Student: The target is a DUF488 family protein from Glutamicibacter: MTEILIKRAYTEPSDHDGYRILVDRLWPRGLTKAALGLDQWAKSLAPSSELRKAWNHDTDQFEQFAAQYKDELNQNAAVDEFLELVDPMPTITLVYAARNEQANHAMVLREYLLEQLKLR

The starting nanobody is: EVQLVESGGGLVQAGGSLRLSCAASGRTSGIQAMGWFRQAPGKERTFVARIFFKDDITYYADSVKGRFTISRDNAKNTVYLQMNSLKPEDTAIYYCAATVQDEDLEVTTYWGQGTQVTVSS

Modelled complex:
Amino acid sequence: MTEILIKRAYTEPSDHDGYRILVDRLWPRGLTKAALGLDQWAKSLAPSSELRKAWNHDTDQFEQFAAQYKDELNQNAAVDEFLELVDPMPTITLVYAARNEQANHAMVLREYLLEQLKLR
Amino acid sequence: EVQLVESGGGLVQAGGSLRLSCAASGRTSGIQAMGWFRQAPGKERTFVARIFFKDDITYYADSVKGRFTISRDNAKNTVYLQMNSLKPEDTAIYYCAATVQDEDLEVTTYWGQGTQVTVSS
């Protein structure tokens, strides 16, 4: 089953990252395409602009954000398309810009995708 | 847009071999990977094999490892699936797929029309 890693955009890419996907709606400031080494920019998998603005990275509200984001993902046709693409790959890395490595949407997305892969 | 044309399907006895071809045309400069999926009657479409163009790394479904080999011809934007030791359970419509990365790093998958492979016992 596919291993799903998460990594901040500002951390140096590694040969062990496999297929690298940016999962933010906005491009990380100050980074070039070359520096990021992305295989895909999957804006459609990121939280909606409305949800991102409502949460505004408030750690106290992370659990509520996570539940709302999972609700968005449950209704998102792009998830099945993405899983079909990555399912056979041994490793993928979700790349994100948020500063808080302990409470960010990439963590939520990783867990969601792993649950979906188990059901396939 | 990318157009994909499969060829090489047909009827073959169990234990036999077939070679499928898929030629890509159109805006092919952004092709990231090409591969094969298959759909047996009444079943969902499933992954068979894929090759990534940047490094020629290949992936295979467990059911075909050791029997099928995917390869490509760089000059022709064509991928091949060599299918050896064919079994009746390999009977399916085989679809070529290409993933295409655009200038904004968005990825779109294009599909061929499919080619029938039938393996008789």
């Amino acid at each position: 089953m596919t291993e799903i890693l998460i990594k901040r955009a500002y951390t140096e890419p590694s040969d062990h990252d496999g297929y690298r996907i940016l999962v933010d709606r906005l491009w990380p400031r100050g980074l070039t395409k070359a520096a990021l080494g992305l295989d895909q920019w999957a804006k459609s998998l990121a939280p909606s602009s409305e949800l991102r603005k409502a949460w505004n990275h408030d750690t106290d509200q992370f659990e509520q954000f996570a539940a709302q984001y999972k609700d968005e993902l449950n209704q998102n046709a792009a998830v099945d398309e993405f899983l079909e693409l990555v399912d056979p790959m041994p490793t993928i890395t979700l790349v994100y810009a948020a500063r808080n490595e302990q409470a960010n949407h990439a963590m939520v997305l990783r867990e969601y995708l792993l649950e979906q892969l188990k059901l396939r | 847009e990318v157009q994909l044309v499969e060829s090489g399907g047909g009827l073959v006895q169990a234990g036999g071999s077939l070679r499928l071809s898929c030629a890509a045309s159109g805006r092919t400069s952004g092709i990231q990977a090409m591969g094969w999926f298959r759909q047996a009657p009444g079943k969902e479409r499933t992954f068979v094999a894929r090759i990534f163009f940047k490094d020629d790394i290949t992936y295979y479904a467990d059911s075909v490892k050791g029997r099928f080999t995917i390869s490509r011809d760089n000059a022709k934007n064509t991928v091949y699936l060599q299918m050896n030791s064919l079994k009746p359970e390999d009977t399916a419509i085989y679809y070529c797929a290409a993933t295409v990365q655009d200038e904004d790093l968005e990825v779109t998958t294009y599909w061929g029309q499919g080619t029938q492979v039938t393996v008789s016992s």

Tutor: Every structure and binding effect here is a computed prediction, not a measurement.

Student: Numbering sequentially along each chain, the first round makes D102N and T109S in the binder's CDR3. What happens?

Tutor: The pair is predicted to be advantageous, and both enter the parent sequence, the best design so far. One removes a negative charge and the other a methyl group, but neither position holds a steady target contact before or after, so contacts don't explain the gain.

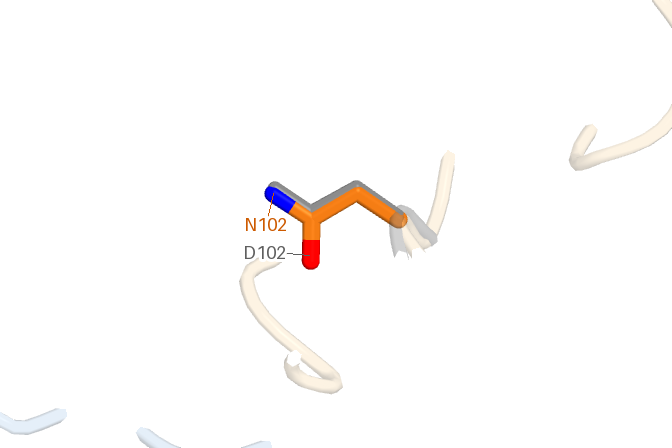
D102N, with no target residue near enough to draw; close-ups show old side chains in gray, new ones in orange and target residues in blue. In every panel, a dashed line is a polar contact in that particular model; the text goes by what most predictions agree on, which may be fewer bonds.

Student: What about Y59F in CDR2, with L105R and E106L in CDR3?

Tutor: That variant is far less likely to bind, by the model, and has no reliable placement. In the parent sequence, Y59 rests on target P88 and P90, and E106 only grazes the target. Binder L105 nestles against target W27, L38 and Q40, its backbone hydrogen-bonded to that of target W41. Arginine plausibly suits this largely nonpolar patch poorly, though its effect isn't isolated.

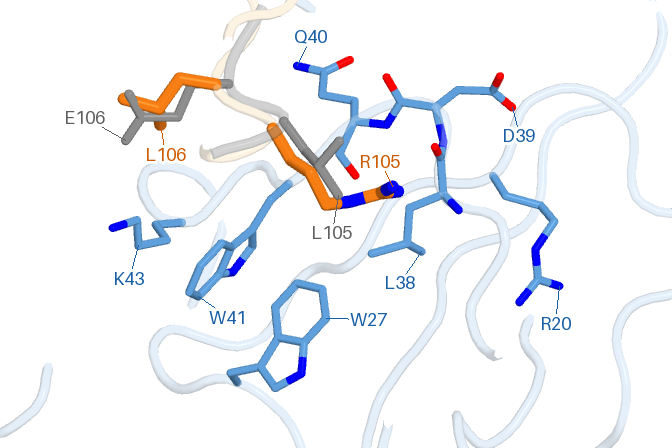
L105R and E106L near target W27, L38, Q40, W41 and K43.

Student: And L105H with E106M?

Tutor: They come out far behind in the prediction, with no dependable pose. Methionine replaces a glutamate that merely brushes target W41 and K43, so the likelier problem is trading the well-packed leucine for a flat, polar ring.

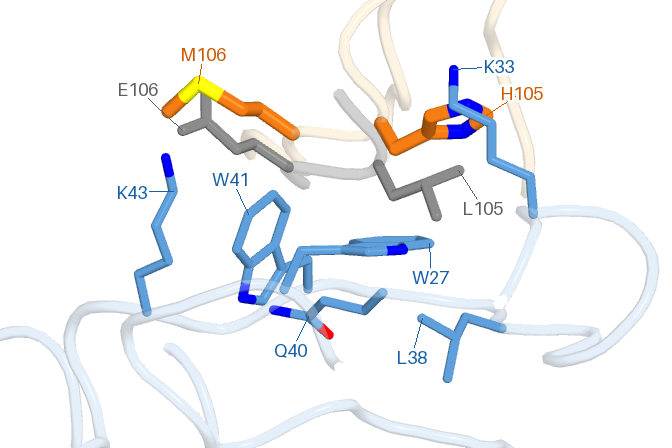
L105H and E106M beside target W27, L38, W41 and K43.

Student: How does L105I fare alongside D104G?

Tutor: The pair is predicted to be severely damaging, leaving the binder's position uncertain. Isoleucine stays hydrophobic, but branches closer to the backbone and may fit target W27 and L38 poorly. Binder D104 hardly reaches target W41, yet glycine there could loosen the loop.

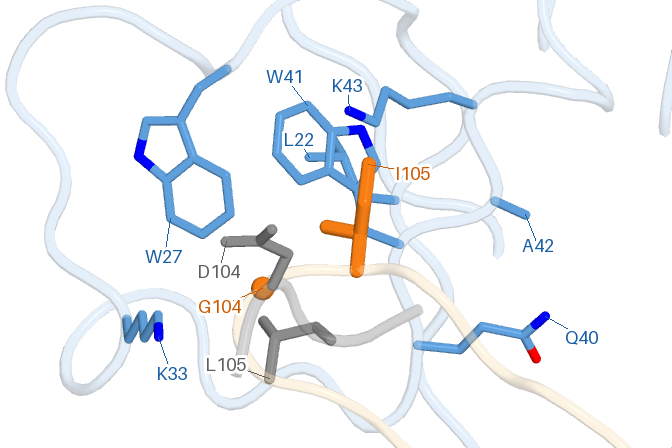
L105I and D104G with target W27, K33, Q40 and W41.

Student: Next come R50K and F52L in CDR2, plus E103T in CDR3.

Tutor: These are predicted to destabilize the complex greatly. Binder K50 keeps the hydrogen bond to target L85's backbone but loses arginine's packing there. Where F52 lies against target Y19 and M89, leucine only skims M89. Binder T103 retains the backbone bond to target K33. Lost CDR2 packing seems the likeliest cause, despite some added CDR3 contacts.

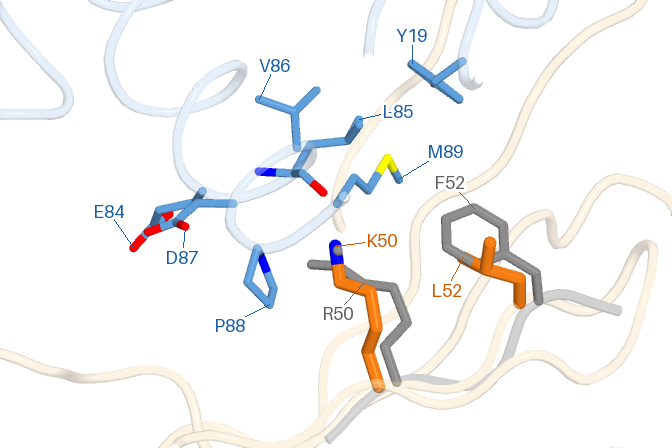
R50K and F52L facing target Y19, L85 and M89.

Student: Suppose F52L comes with L105E and E106Y?

Tutor: By the model, binding is much less likely, and no convincing pose emerges. Shrinking the aromatic at position 52 while placing a charge beside target W27 and L38 may disturb two nonpolar patches at once.

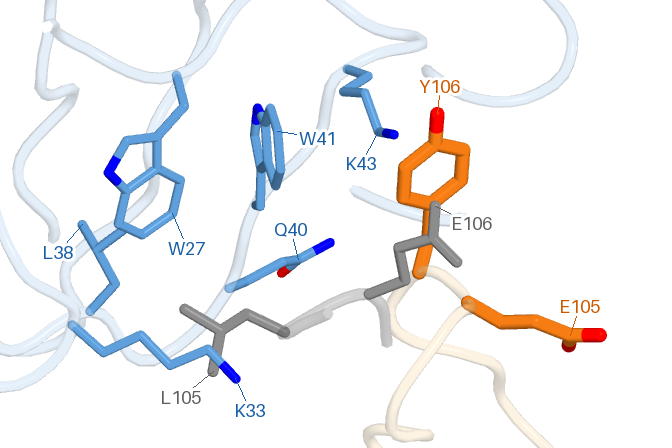
L105E and E106Y near target W27, L38, W41 and K43.

Student: What of G30S in CDR1, F53W in CDR2 and V107P in CDR3?

Tutor: The prediction puts this variant far behind, without a trustworthy placement. Binder G30 and F53 have no steady target contact, whereas V107 leans on target Q40. Proline restricts the backbone and might distort the stretch carrying binder L105, although the other substitutions could also reshape their loops.

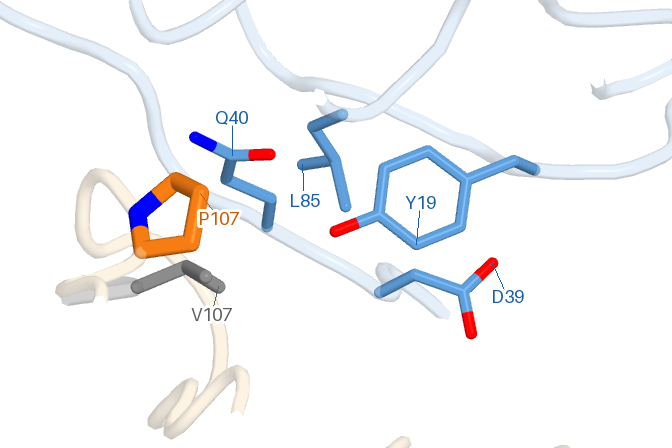
V107P with target Y19, D39, Q40 and L85.

Student: And R50E with E103P?

Tutor: That pair is predicted to be highly damaging, and the model cannot settle on a pose. Glutamate cannot donate a hydrogen bond to target L85's backbone as arginine does, and it brings negative charge near target E84. Proline may also upset the loop's backbone bond to target K33.

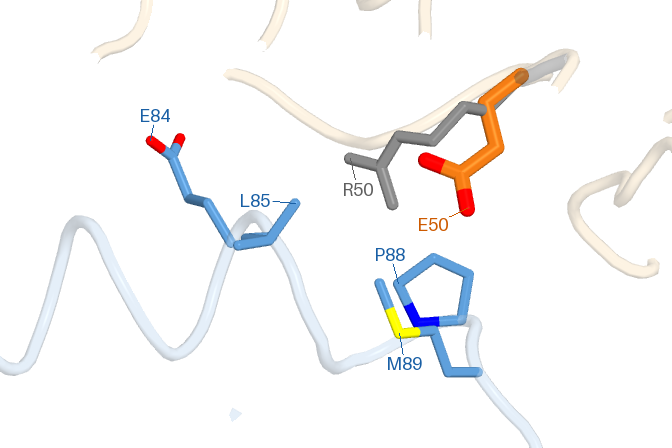
R50E beside target E84, L85, P88 and M89.

Student: What happens with E103Y, D104L and V107T, all in CDR3?

Tutor: They are predicted to destabilize the complex sharply. Local contacts don't explain it: Y103 keeps the backbone bond to target K33, L104 gains packing against target W41, and T107 adds a hydrogen bond to target Q40. The cost may lie elsewhere, as binder Q32 loses its bond to target D39's backbone, binder R45 its salt bridge to target E84, and binder Y59 its contact with target P90.

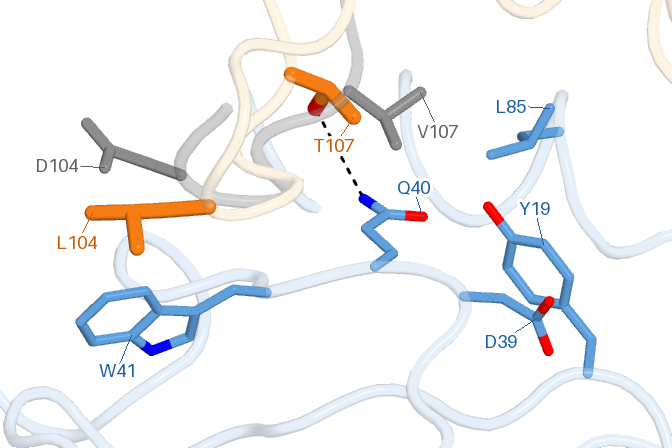
V107T and D104L near target Q40, W41 and L85.

Student: How about R50G and I57T in CDR2, with T99L in CDR3?

Tutor: This combination comes out ahead in the prediction and becomes the parent sequence. Glycine gives up arginine's contacts with target L85, but L99 now presses against that leucine, which threonine only grazes. Position 57 has no steady contact either way.

Binder K54 and Q101 gain hydrogen bonds to the backbones of target G18 and L38, respectively, while binder Q32 loses its hydrogen bonds and binder R45 its salt bridge. Removing the bulky arginine may let the binder settle differently, but no substitution can take sole credit.

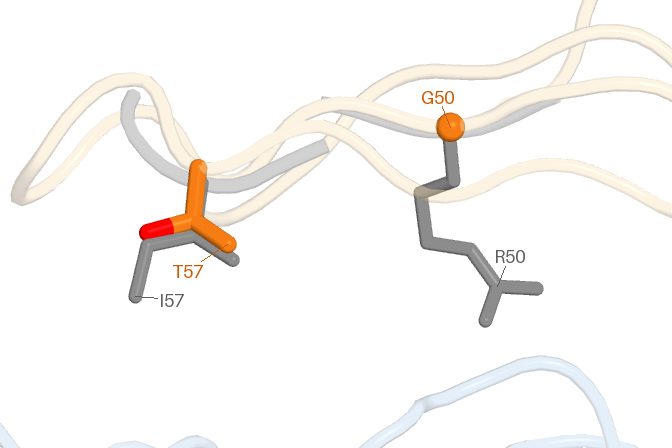
R50G and I57T, with no target residue close enough to draw.

Student: Then S29F in CDR1, with Y59N and L99T?

Tutor: The model makes this one less likely to bind. Binder Y59 spreads over target P88, M89 and P90, whereas asparagine offers only a hydrogen bond to P88's backbone. Binder T99 scarcely meets target L85, and position 29 has no steady contact before or after. Reduced packing may outweigh the hydrogen bonds that binder Q32 recovers.

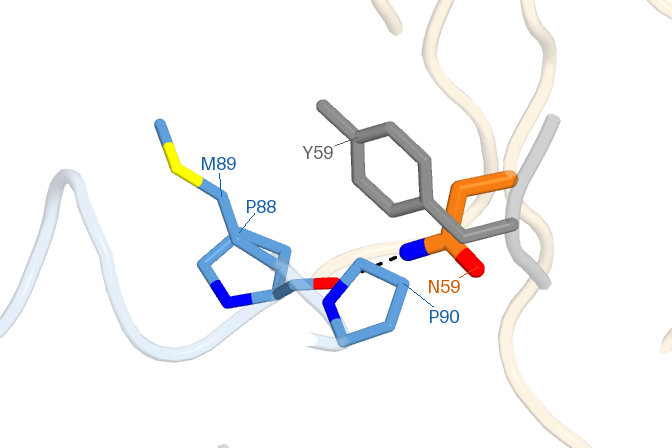
Y59N against target P88, M89 and P90.

Student: What if Y59N and L99T come with E103T instead?

Tutor: That set is predicted to stabilize the complex, and all three enter the parent sequence. Here N59 hydrogen-bonds to target T2 and the backbones of target D87 and M89, while lying against M89 and P90. Binder T99 bonds to target L85's backbone and touches both L85 and M89. Binder A33 and F37 gain packing along the same target stretch, although T103 loses the backbone bond to target K33.

The binder appears to sit more snugly here, where small polar side chains can reach the target's backbone. This variant differs from the previous one only at positions 29 and 103, so the benefit depends on context, in a way the contacts at those positions don't explain.

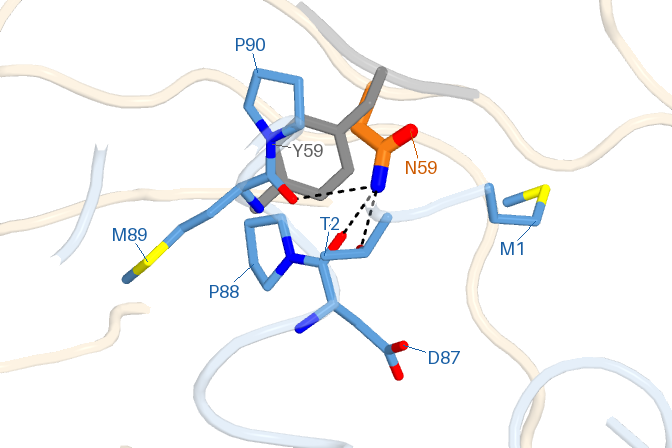
Y59N among target T2, D87, P88, M89 and P90.

Student: What follows from G30S and Q32L in CDR1, together with N59Y?

Tutor: They are predicted to be damaging. Tyrosine covers target P88, M89 and P90 again, but asparagine's hydrogen bonds disappear, as does that packing by binder A33 and F37. Position 32 moves from target Y19 to target D39, an unpromising partner for leucine, and position 30 still lacks steady contact. This supports asparagine at 59 in this setting without isolating it.

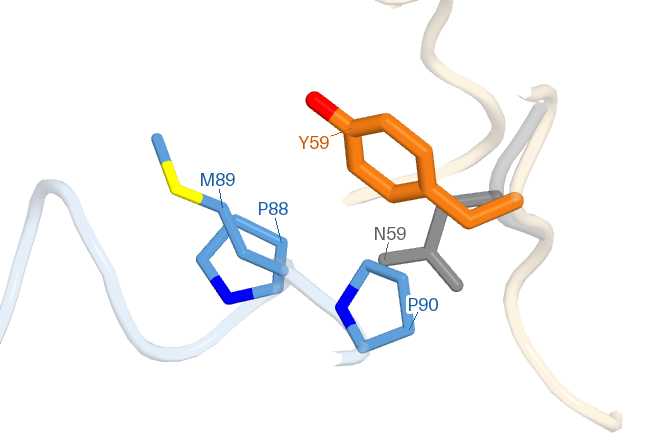
N59Y beside target P88, M89 and P90.

Student: And I51N and F52I in CDR2, with T103Y?

Tutor: The variant falls far behind in the prediction and cannot be placed reliably. Binder I51 and T103 make only glancing contacts, but F52 fits against target G18, Y19 and M89. Losing that ring is a plausible cause, though a polar residue at 51 could also unsettle the nanobody's fold.

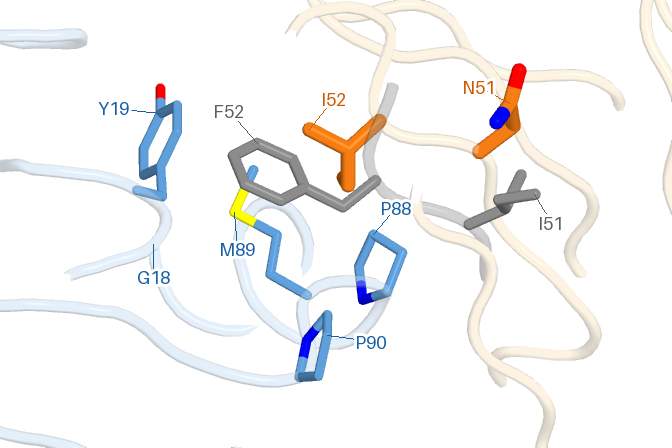
F52I and I51N near target G18, Y19, P88 and M89.

Student: How do T103S, L105F and S109D do?

Tutor: They make binding far less likely, by the model, with no credible pose. Binder L105 is now surrounded by target W27, K33, L38, Q40 and W41, so phenylalanine may be too bulky. Aspartate at 109 could also place a charge near target L85, which the serine just brushes.

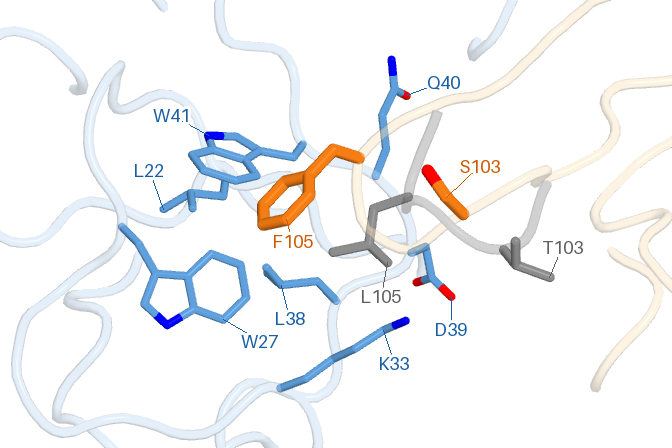
L105F and T103S with target W27, K33, L38, Q40 and W41.

Student: What about Q101N and T103V in CDR3?

Tutor: They are predicted to be tolerated, with essentially no change, so the parent sequence stays. The shorter amide at 101 keeps the hydrogen bond to target D39's backbone. Binder V103 regains a backbone bond to target K33, which threonine only grazes, without evident benefit.

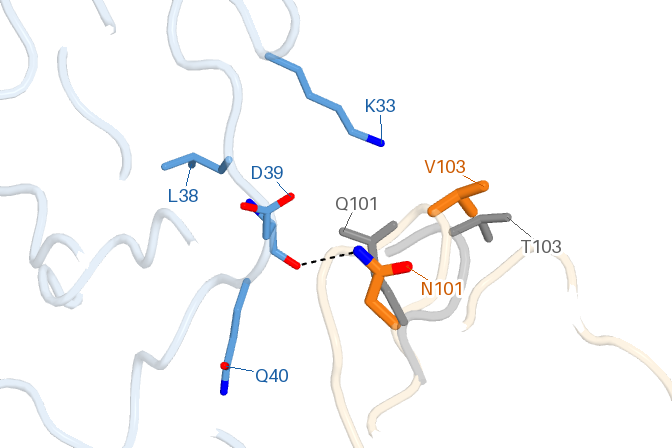
Q101N and T103V beside target K33, L38, D39 and Q40.

Student: Which design is best overall?

Tutor: The one from round twelve, which is far more likely to bind than the start, by the model. It carries R50G, I57T, Y59N, D102N, E103T and T109S, with position 99 back to threonine: EVQLVESGGGLVQAGGSLRLSCAASGRTSGIQAMGWFRQAPGKERTFVAGIFFKDDTTNYADSVKGRFTISRDNAKNTVYLQMNSLKPEDTAIYYCAATVQNTDLEVTSYWGQGTQVTVSS

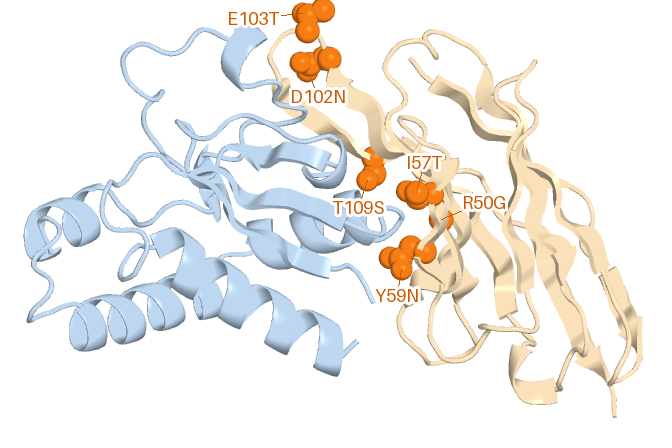
The whole final complex, with the target pale blue, the binder pale orange and side chains that differ from the start as orange spheres.

Student: So what does this target want from a binder?

Tutor: The predictions favor leucine at binder position 105, tucked against target W27 and L38 with its backbone bonded to target W41, and phenylalanine at 52 over target Y19 and M89. Every variant replacing either comes out far behind, though always with other substitutions present.

Along the target stretch from L85 to P90, they favor small hydrogen-bonding side chains, binder N59 and T99, in the company of G50 and T103. Binder framework residues F37, F47 and W111 add aromatic packing nearby. Positive binder residues R45 and K54 pair with target E84 and D39, an amide at 101 reaches that aspartate's backbone, and binder V107 supplies compact packing against target Q40 and L85.

The predictions argue against charge, rings or altered branching at 105, smaller aliphatic side chains at 52 and, more tentatively, proline or glycine in the CDR3 segment around L105.